Designing a minibinder against a galectin from Panagrolaimus davidi

The target, a galectin from Panagrolaimus davidi (possibly one domain of the protein): MTHELNVDSTYIRLVRPNDRFSITLTANYQKNIAFRIRADNQMVFVGCKGGMFRKPGENVTVNFFVQSEFDTFKISVDYTEVETAANENPFFGELQPRQELVKIIKIEVHSVDNDN

The starting design, an 82-residue minibinder: MEEKTKEEKEEEARDFLEEYGPLLLKKYEKARKDKSPEGKKKLIKSIKNILSMIDFLLSQFPEKDRPELFKLIIEWIKERLN

Predicted complex (target, then binder):
């Protein structure tokens, strides 16, 4: 039901000509969490590529800009637990997290015209 | 997240520019060489796309930081257009 990292929506309807949206990530876990944000299209600009949560209740809002017109695309929020002593986000270091320990939240974004 | 240093803000801006900027600049350079009516339309669009990228990037930072970050962005662009 509730994950160690929550997003406020996993489905976003983006009504043209609006080309910006956001998601809010909230930590629900006692231990530290590192995350990475990816879009499945290089013309979807991500304002914050990743970060770390160090205590429960912390949140961050990630902004997006859709540079080109697409009907659908997906955002991935990859996250993993990190040791309390970790100072670096492993997603952006030389050694990547073990894939079996990475959890992924998928967010579908549908761009639509406002003529329903 | 509250008290990012000046260096951290500049690093974030540079990372963003390195991720998304090169493709936009490549399209601009290509469009600049095409003198046809289609080329002029692409040129205008490429400039608008670059300006939109700059606006979006600056919007990620408090207004007090934007003048300095704007200078950084412009210098980043100038270095790659030469």
């Amino acid at each position: 039901m509730t994950h160690e990292l929550n997003v406020d929506s996993t489905y976003i309807r983006l009504v043209r000509p609006n080309d910006r949206f956001s998601i809010t990530l909230t930590a629900n876990y006692q231990k530290n969490i590192a995350f990475r944000i990816r879009a499945d299209n290089q013309m979807v600009f991500v304002g914050c590529k990743g970060g770390m949560f160090r205590k429960p209740g912390e949140n961050v809002t990630v902004n997006f800009f859709v540079q080109s017109e697409f009907d659908t695309f997906k955002i991935s929020v990859d996250y993993t637990e990190v040791e309390t002593a970790a100072n670096e986000n492993p997603f952006f270091g030389e050694l990547q997290p073990r894939q079996e320990l990475v959890k992924i939240i998928k967010i579908e974004v549908h761009s639509v015209d406002n003529d329903n | 997240m509250e008290e990012k240093t000046k260096e951290e803000k500049e690093e974030e801006a540079r990372d963003f520019l390195e991720e998304y900027g090169p493709l936009l600049l490549k399209k601009y350079e290509k469009a600049r060489k095409d003198k046809s009516p289609e080329g002029k339309k692409k040129l205008i669009k490429s400039i608008k796309n670059i300006l939109s990228m700059i606006d979006f990037l600056l919007s990620q930072f408090p207004e007090k930081d934007r003048p300095e970050l704007f200078k950084l962005i412009i210098e980043w662009i100038k270095e790659r257009l030469n």

The site consists of target strand residues R20, V44, F45, V46, E58, N63, F64 and F65, with loop residues Q42, M43, G47, K49 and Q67. All structures and binding outcomes here come from computation, and none has been measured.

The binder meets this surface with two helices. At the start, helix 1 lays F16, Y20 and L24 against target F45 and L23 against target Q42. Binder Y20 also hydrogen bonds to the backbone of target V46, and binder E19 pairs with target K49. From helix 2, N49, S52, M53, D55, F56 and Q60 reach the target. Each variant is made from the best design so far, the incumbent, and compared with it. Mutations always refer to the binder.

1. Q: What happens when Y20F removes the hydroxyl from this helix 1 tyrosine? A: The modelled interface deteriorates sharply, and the starting design remains the incumbent. Binder Y20 rests on target F45 and hydrogen bonds to the backbone of target V46. With phenylalanine, the model cannot place the binder reliably. Since the ring is still there, the likely loss is the hydroxyl's bond to the target's main chain.

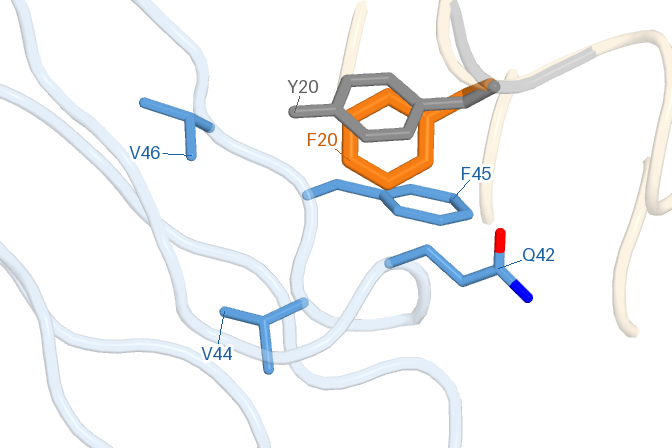
Y20F laid onto the earlier design's pose near target Q42, V44, F45 and V46, with the old side chain gray, the new one orange and the target's residues blue. These views use one predicted model apiece and draw its polar contacts as dashes; the text goes by what most predictions agree on, which may be fewer bonds.

2. Q: How does D15H, on helix 1, affect the design? A: It is predicted to impair binding severely and is dropped. Neither the aspartate nor the histidine holds a steady contact with the target. Elsewhere, binder L24 loses its packing on target F45, but the contacts do not explain so large an effect.

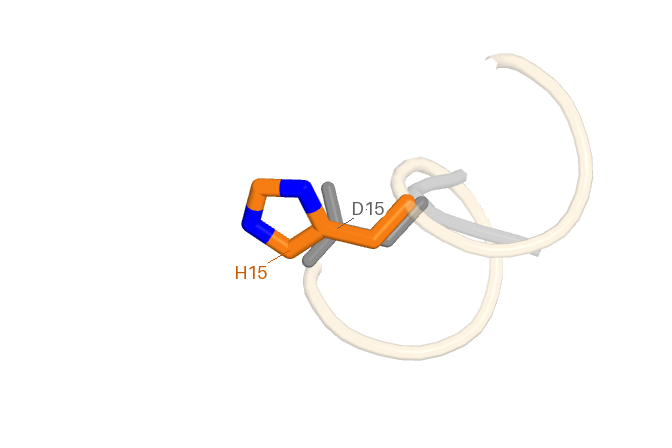
D15H, with no target residue close enough to be drawn.

3. Q: What comes of combining D15E and Y20S on helix 1? A: The pair is expected to reduce affinity greatly, so the incumbent stands. No dependable bound arrangement emerges. D15E lengthens an acid that has no steady target partner, while Y20S removes the ring that lies on target F45. Serine has a hydroxyl, but is probably too short to bring it to the backbone of target V46. That makes Y20S the likelier cause, though this variant cannot separate the two.

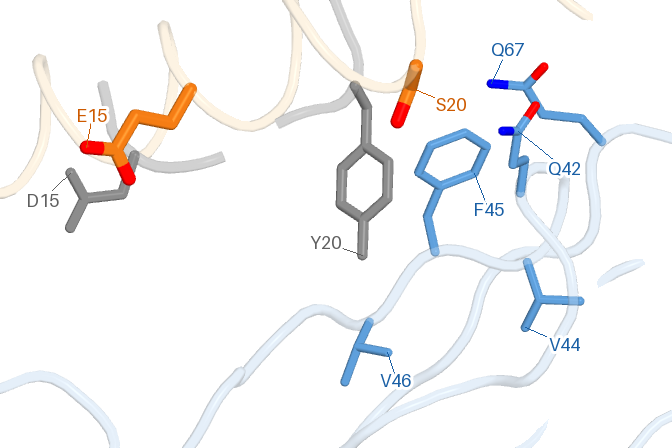
Y20S and D15E, with target Q42, V44, F45, V46 and Q67.

4. Q: What does S52Q do on helix 2? A: The modelled interface improves, and this variant becomes the incumbent. Serine packs against target F65; glutamine keeps that contact and adds a hydrogen bond to target Q67. Binder N49 now bonds to the same Q67 through its backbone instead of its side chain. The longer side chain plausibly suits this spot because it can lie along an aromatic ring and still offer an amide to a polar neighbor.

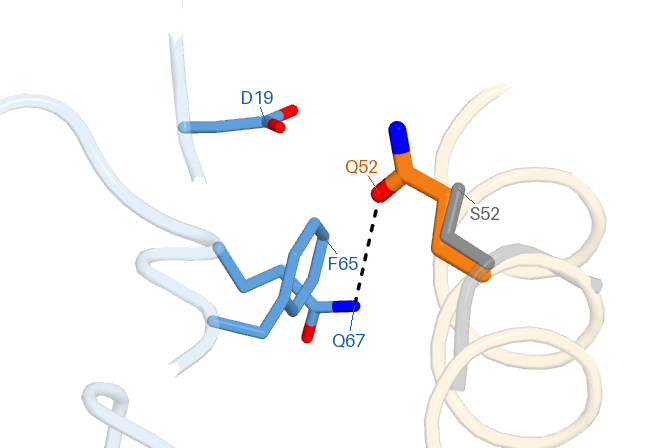
S52Q, with target D19, F65 and Q67.

5. Q: How does the design fare with Y20R on helix 1 and Q52E on helix 2? A: Together they are predicted to impair binding, and neither is kept. Glutamate at 52 preserves the contacts with target F65 and Q67. Arginine at 20 still lies on target F45, but bonds to the backbone of target Q42 and V44 in place of V46. Binder F56 gains packing on target V46. The rerouted hydrogen bonds may be poor substitutes, although the new charge at 52 could also contribute.

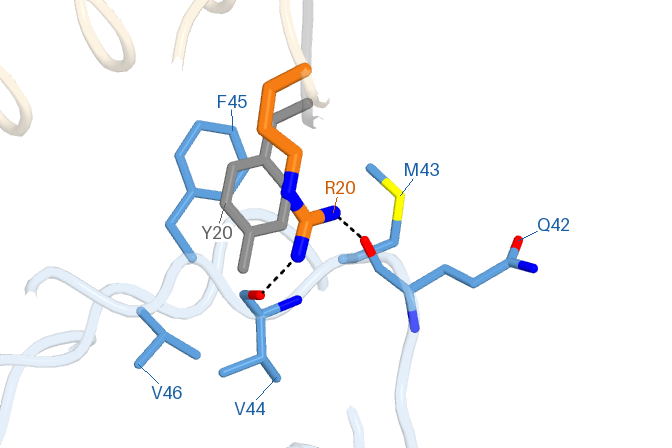
Y20R, with target Q42, M43, V44, F45 and V46.

6. Q: What follows from shortening a helix 1 side chain with L23A? A: Predicted affinity falls, and the leucine stays. In the incumbent, L23 only grazes target Q42 and M43, and alanine makes no steady contact at all. Binder Q52 also loses its bond to target Q67, and binder Q60 its packing on target G47. A side chain of some size here may help seat the binder, even when its own contact is light.

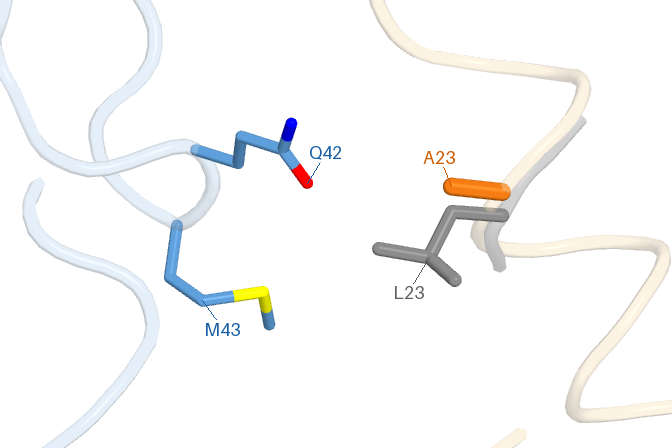
L23A, with target Q42 and M43.

7. Q: What is the effect of L24Q, which makes a hydrophobic helix 1 position polar? A: It is expected to enhance affinity, and the new incumbent carries it along with S52Q. Leucine packs on target F45, whereas glutamine hydrogen bonds to target Q67. Binder Q52 gives up its own bond to that residue. With other binder residues already covering F45, position 24 seems to be more useful as a polar partner for Q67.

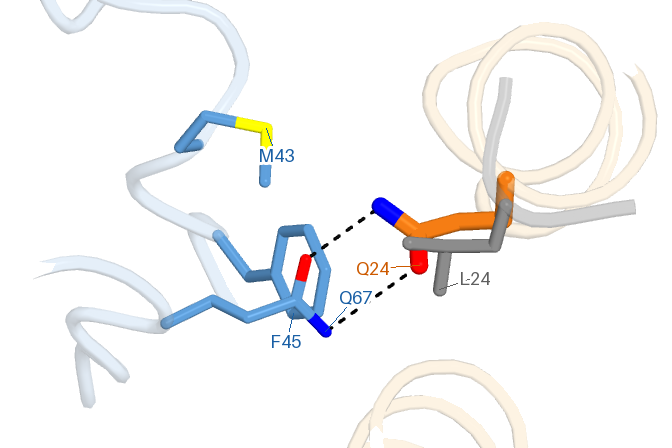
L24Q, with target M43, F45 and Q67.

8. Q: What happens with Y20I, a branched aliphatic residue on helix 1? A: The modelled interface deteriorates badly, and the variant is set aside. The tyrosine's contacts with target F45 and V46 give way to a complex whose arrangement is uncertain. Isoleucine has neither a ring nor a side-chain hydrogen bond donor, so hydrophobic bulk alone appears insufficient here.

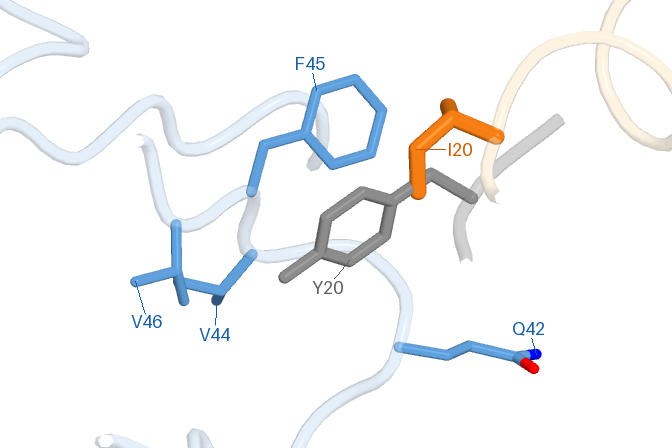
Y20I, with target Q42, V44, F45 and V46.

9. Q: What does D15E do on its own? A: Predicted binding is essentially unchanged, so the aspartate is retained. In this incumbent, binder D15 forms a salt bridge with target K49, and glutamate forms it too. A flexible lysine can presumably accommodate either length of acid. This supports Y20S as the main cause in variant 3, although the surrounding design has since changed.

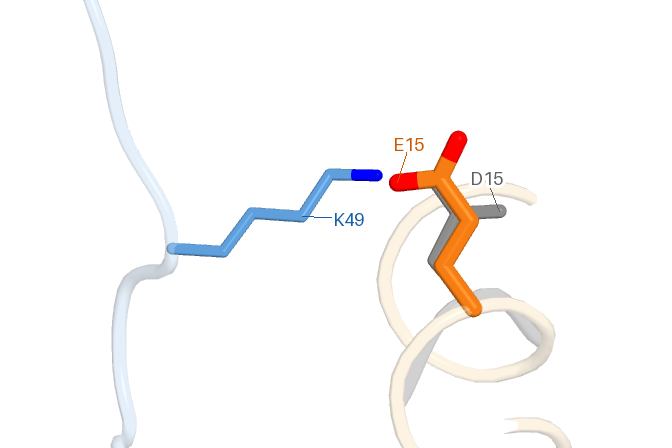
D15E, with target K49.

10. Q: How does F56R, on helix 2, turn out? A: A large loss of affinity is predicted, and the incumbent is unchanged. Binder F56 nestles among target F45, G47, N63, F64 and F65. With arginine, the model finds no convincing way to dock the binder. This largely aromatic patch probably favors a flat, nonpolar ring and offers little to compensate for burying a positive charge, especially near the target's own R20.

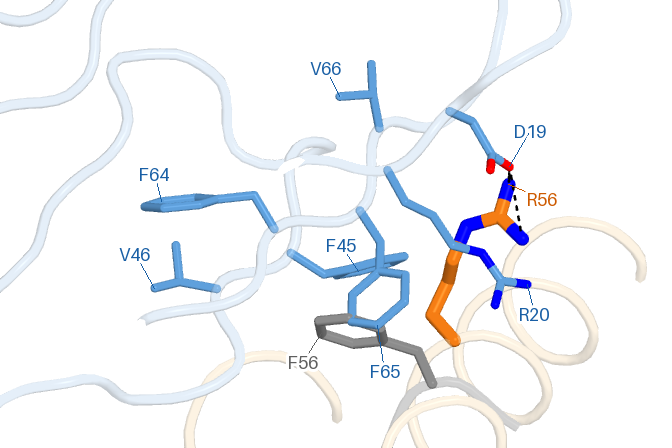
F56R, with target D19, R20, F45, V46, F64, F65 and V66.

11. Q: What results from the larger aromatic ring of Y20W? A: The mutation is expected to reduce affinity steeply and is not carried forward. Tryptophan packs on target F45, V46 and K49, but its hydrogen bond goes to the backbone of target V44, and the tyrosine's bond to V46 is lost. Broader packing does not make up the difference. No replacement tried at 20 is seen to keep the V46 bond, which suggests that the reach and direction of the tyrosine hydroxyl matter.

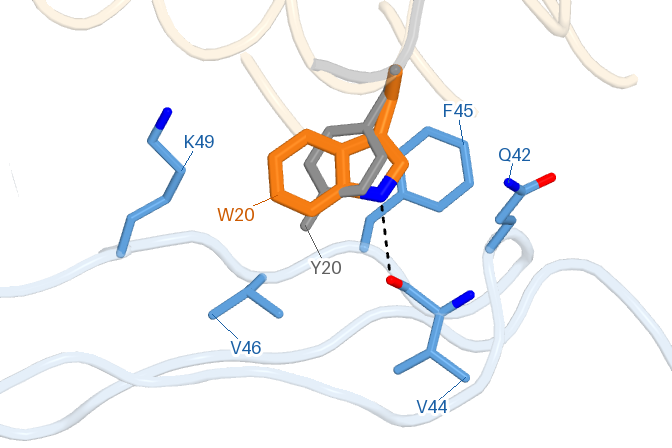
Y20W, with target Q42, V44, F45, V46 and K49.

12. Q: What happens when D15R reverses the charge at this helix 1 position? A: The modelled interface holds about level, and the incumbent stays. The salt bridge to target K49 disappears, and arginine leans on target F92 instead. Binder E19 takes over the salt bridge, binder Y20 gains a hydrogen bond to the same lysine, and binder Q52 regains its bond to target Q67. These shifts may offset the loss. Position 15 thus tolerates either charge, leaving the histidine result unexplained.

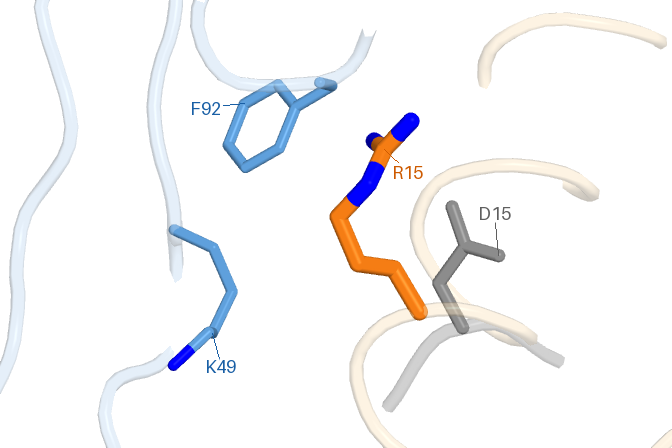
D15R, with target K49 and F92.

13. Q: How does the design respond to L23N on helix 1? A: Expected affinity stays much the same, and the mutation is not adopted. Leucine packs on target Q42 in this incumbent, while asparagine just brushes target M43. Taken with L23A, this suggests that the position benefits from more bulk than alanine offers, but need not be hydrophobic.

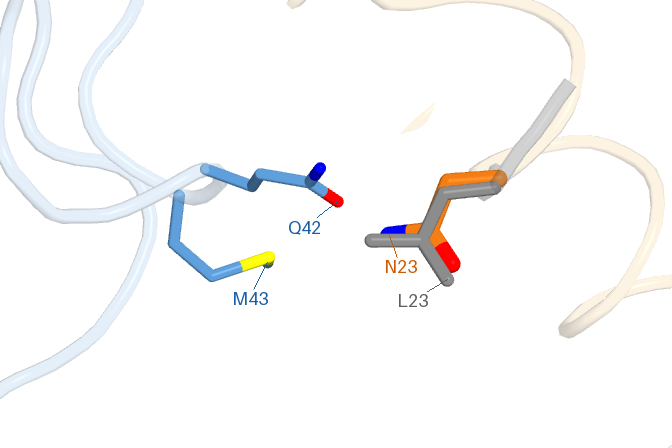
L23N, with target Q42 and M43.

14. Q: What do E19Y on helix 1 and F61Y in a binder loop do together? A: They are predicted to improve binding, and both join the incumbent. Binder E19 has no steady target contact at this stage, whereas Y19 makes a backbone hydrogen bond to target Q42. Binder Y20 also gains a bond to the backbone of target V44. Position 61 has no steady target contact with either residue. Helix 1 may be settling more closely against the target, but neither mutation is tested alone, so the credit belongs to the pair.

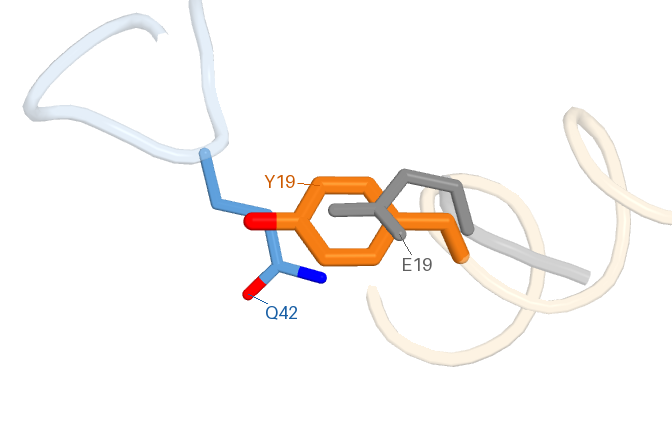
E19Y, with target Q42.

15. Q: What is the result of removing a helix 2 side chain with N49G? A: Predicted binding hardly moves, and the asparagine remains. Binder N49 packs on target Q67 and hydrogen bonds to it through its own backbone. Glycine loses the packing but keeps the bond, which needs no side chain. The asparagine side chain therefore seems to add little in this design.

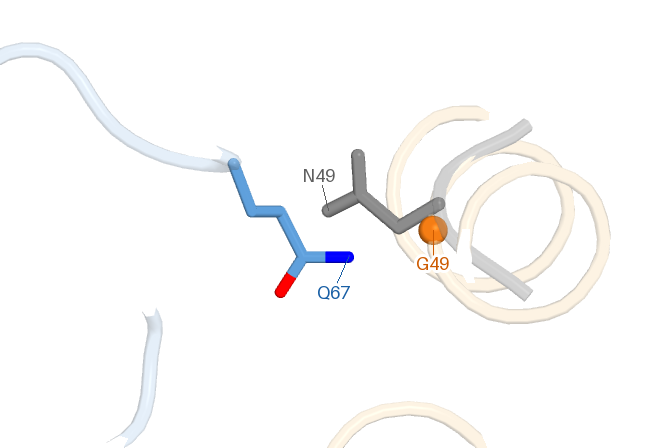
N49G, with target Q67.

16. Q: What does introducing an acid with S59E do on helix 2? A: The modelled interface is about as good as before, so the incumbent is kept. Serine only skims target R20, while glutamate forms a salt bridge with it. Binder D55 already pairs with that arginine, and a further charge pair may gain little more than it costs in lost contact with water.

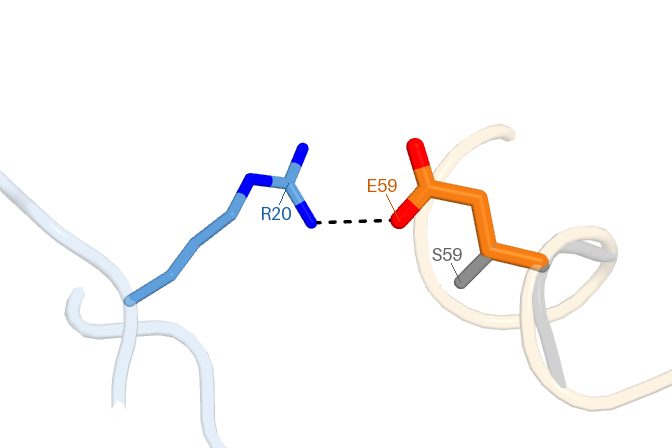
S59E, with target R20.

The best design overall is variant 14, which carries E19Y, L24Q, S52Q and F61Y. Its interface is modelled with confidence, and it is predicted to bind far better than the starting design.

Its sequence: MEEKTKEEKEEEARDFLEYYGPLQLKKYEKARKDKSPEGKKKLIKSIKNILQMIDFLLSQYPEKDRPELFKLIIEWIKERLN

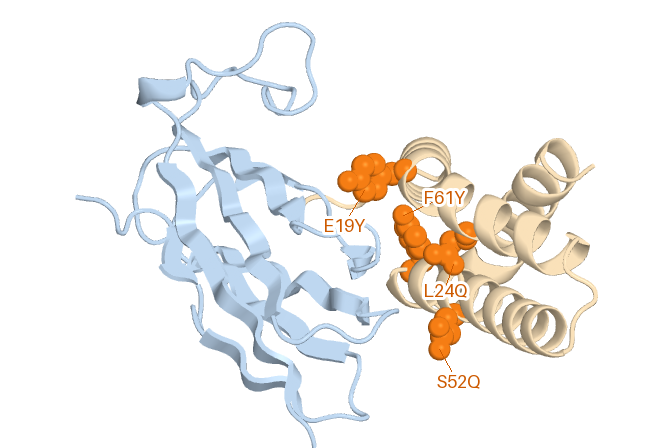
The whole final complex, with the target pale blue, the binder pale orange and the side chains that differ from the start shown as orange spheres.

What does this target want from a binder? The predictions favor nonpolar cover for target F45 and F65, bordered by well-placed hydrogen bonds. Binder Y20 and F56 carry the interface. Position 20 calls for tyrosine, whose ring lies on target F45 while its hydroxyl reaches the backbone of target V44 and V46. Position 56 is well served by phenylalanine in the aromatic patch. Binder F16 and M53 add packing on target F45, and binder D55 and Q60 engage target R20 and N63, though none of these is varied.

At the border, the predictions favor glutamine at binder 24, bonding to target Q67, and at binder 52, lying on target F65. They also favor tyrosines at 19 and 61, taken as a pair. There is more freedom at binder 15, where either acid or arginine serves, at 23, which accepts leucine or asparagine, and at 49 and 59. The changes they disfavor are replacing Y20, even with another aromatic residue, putting arginine at 56, trimming 23 to alanine and, for reasons that remain unclear, placing histidine at 15.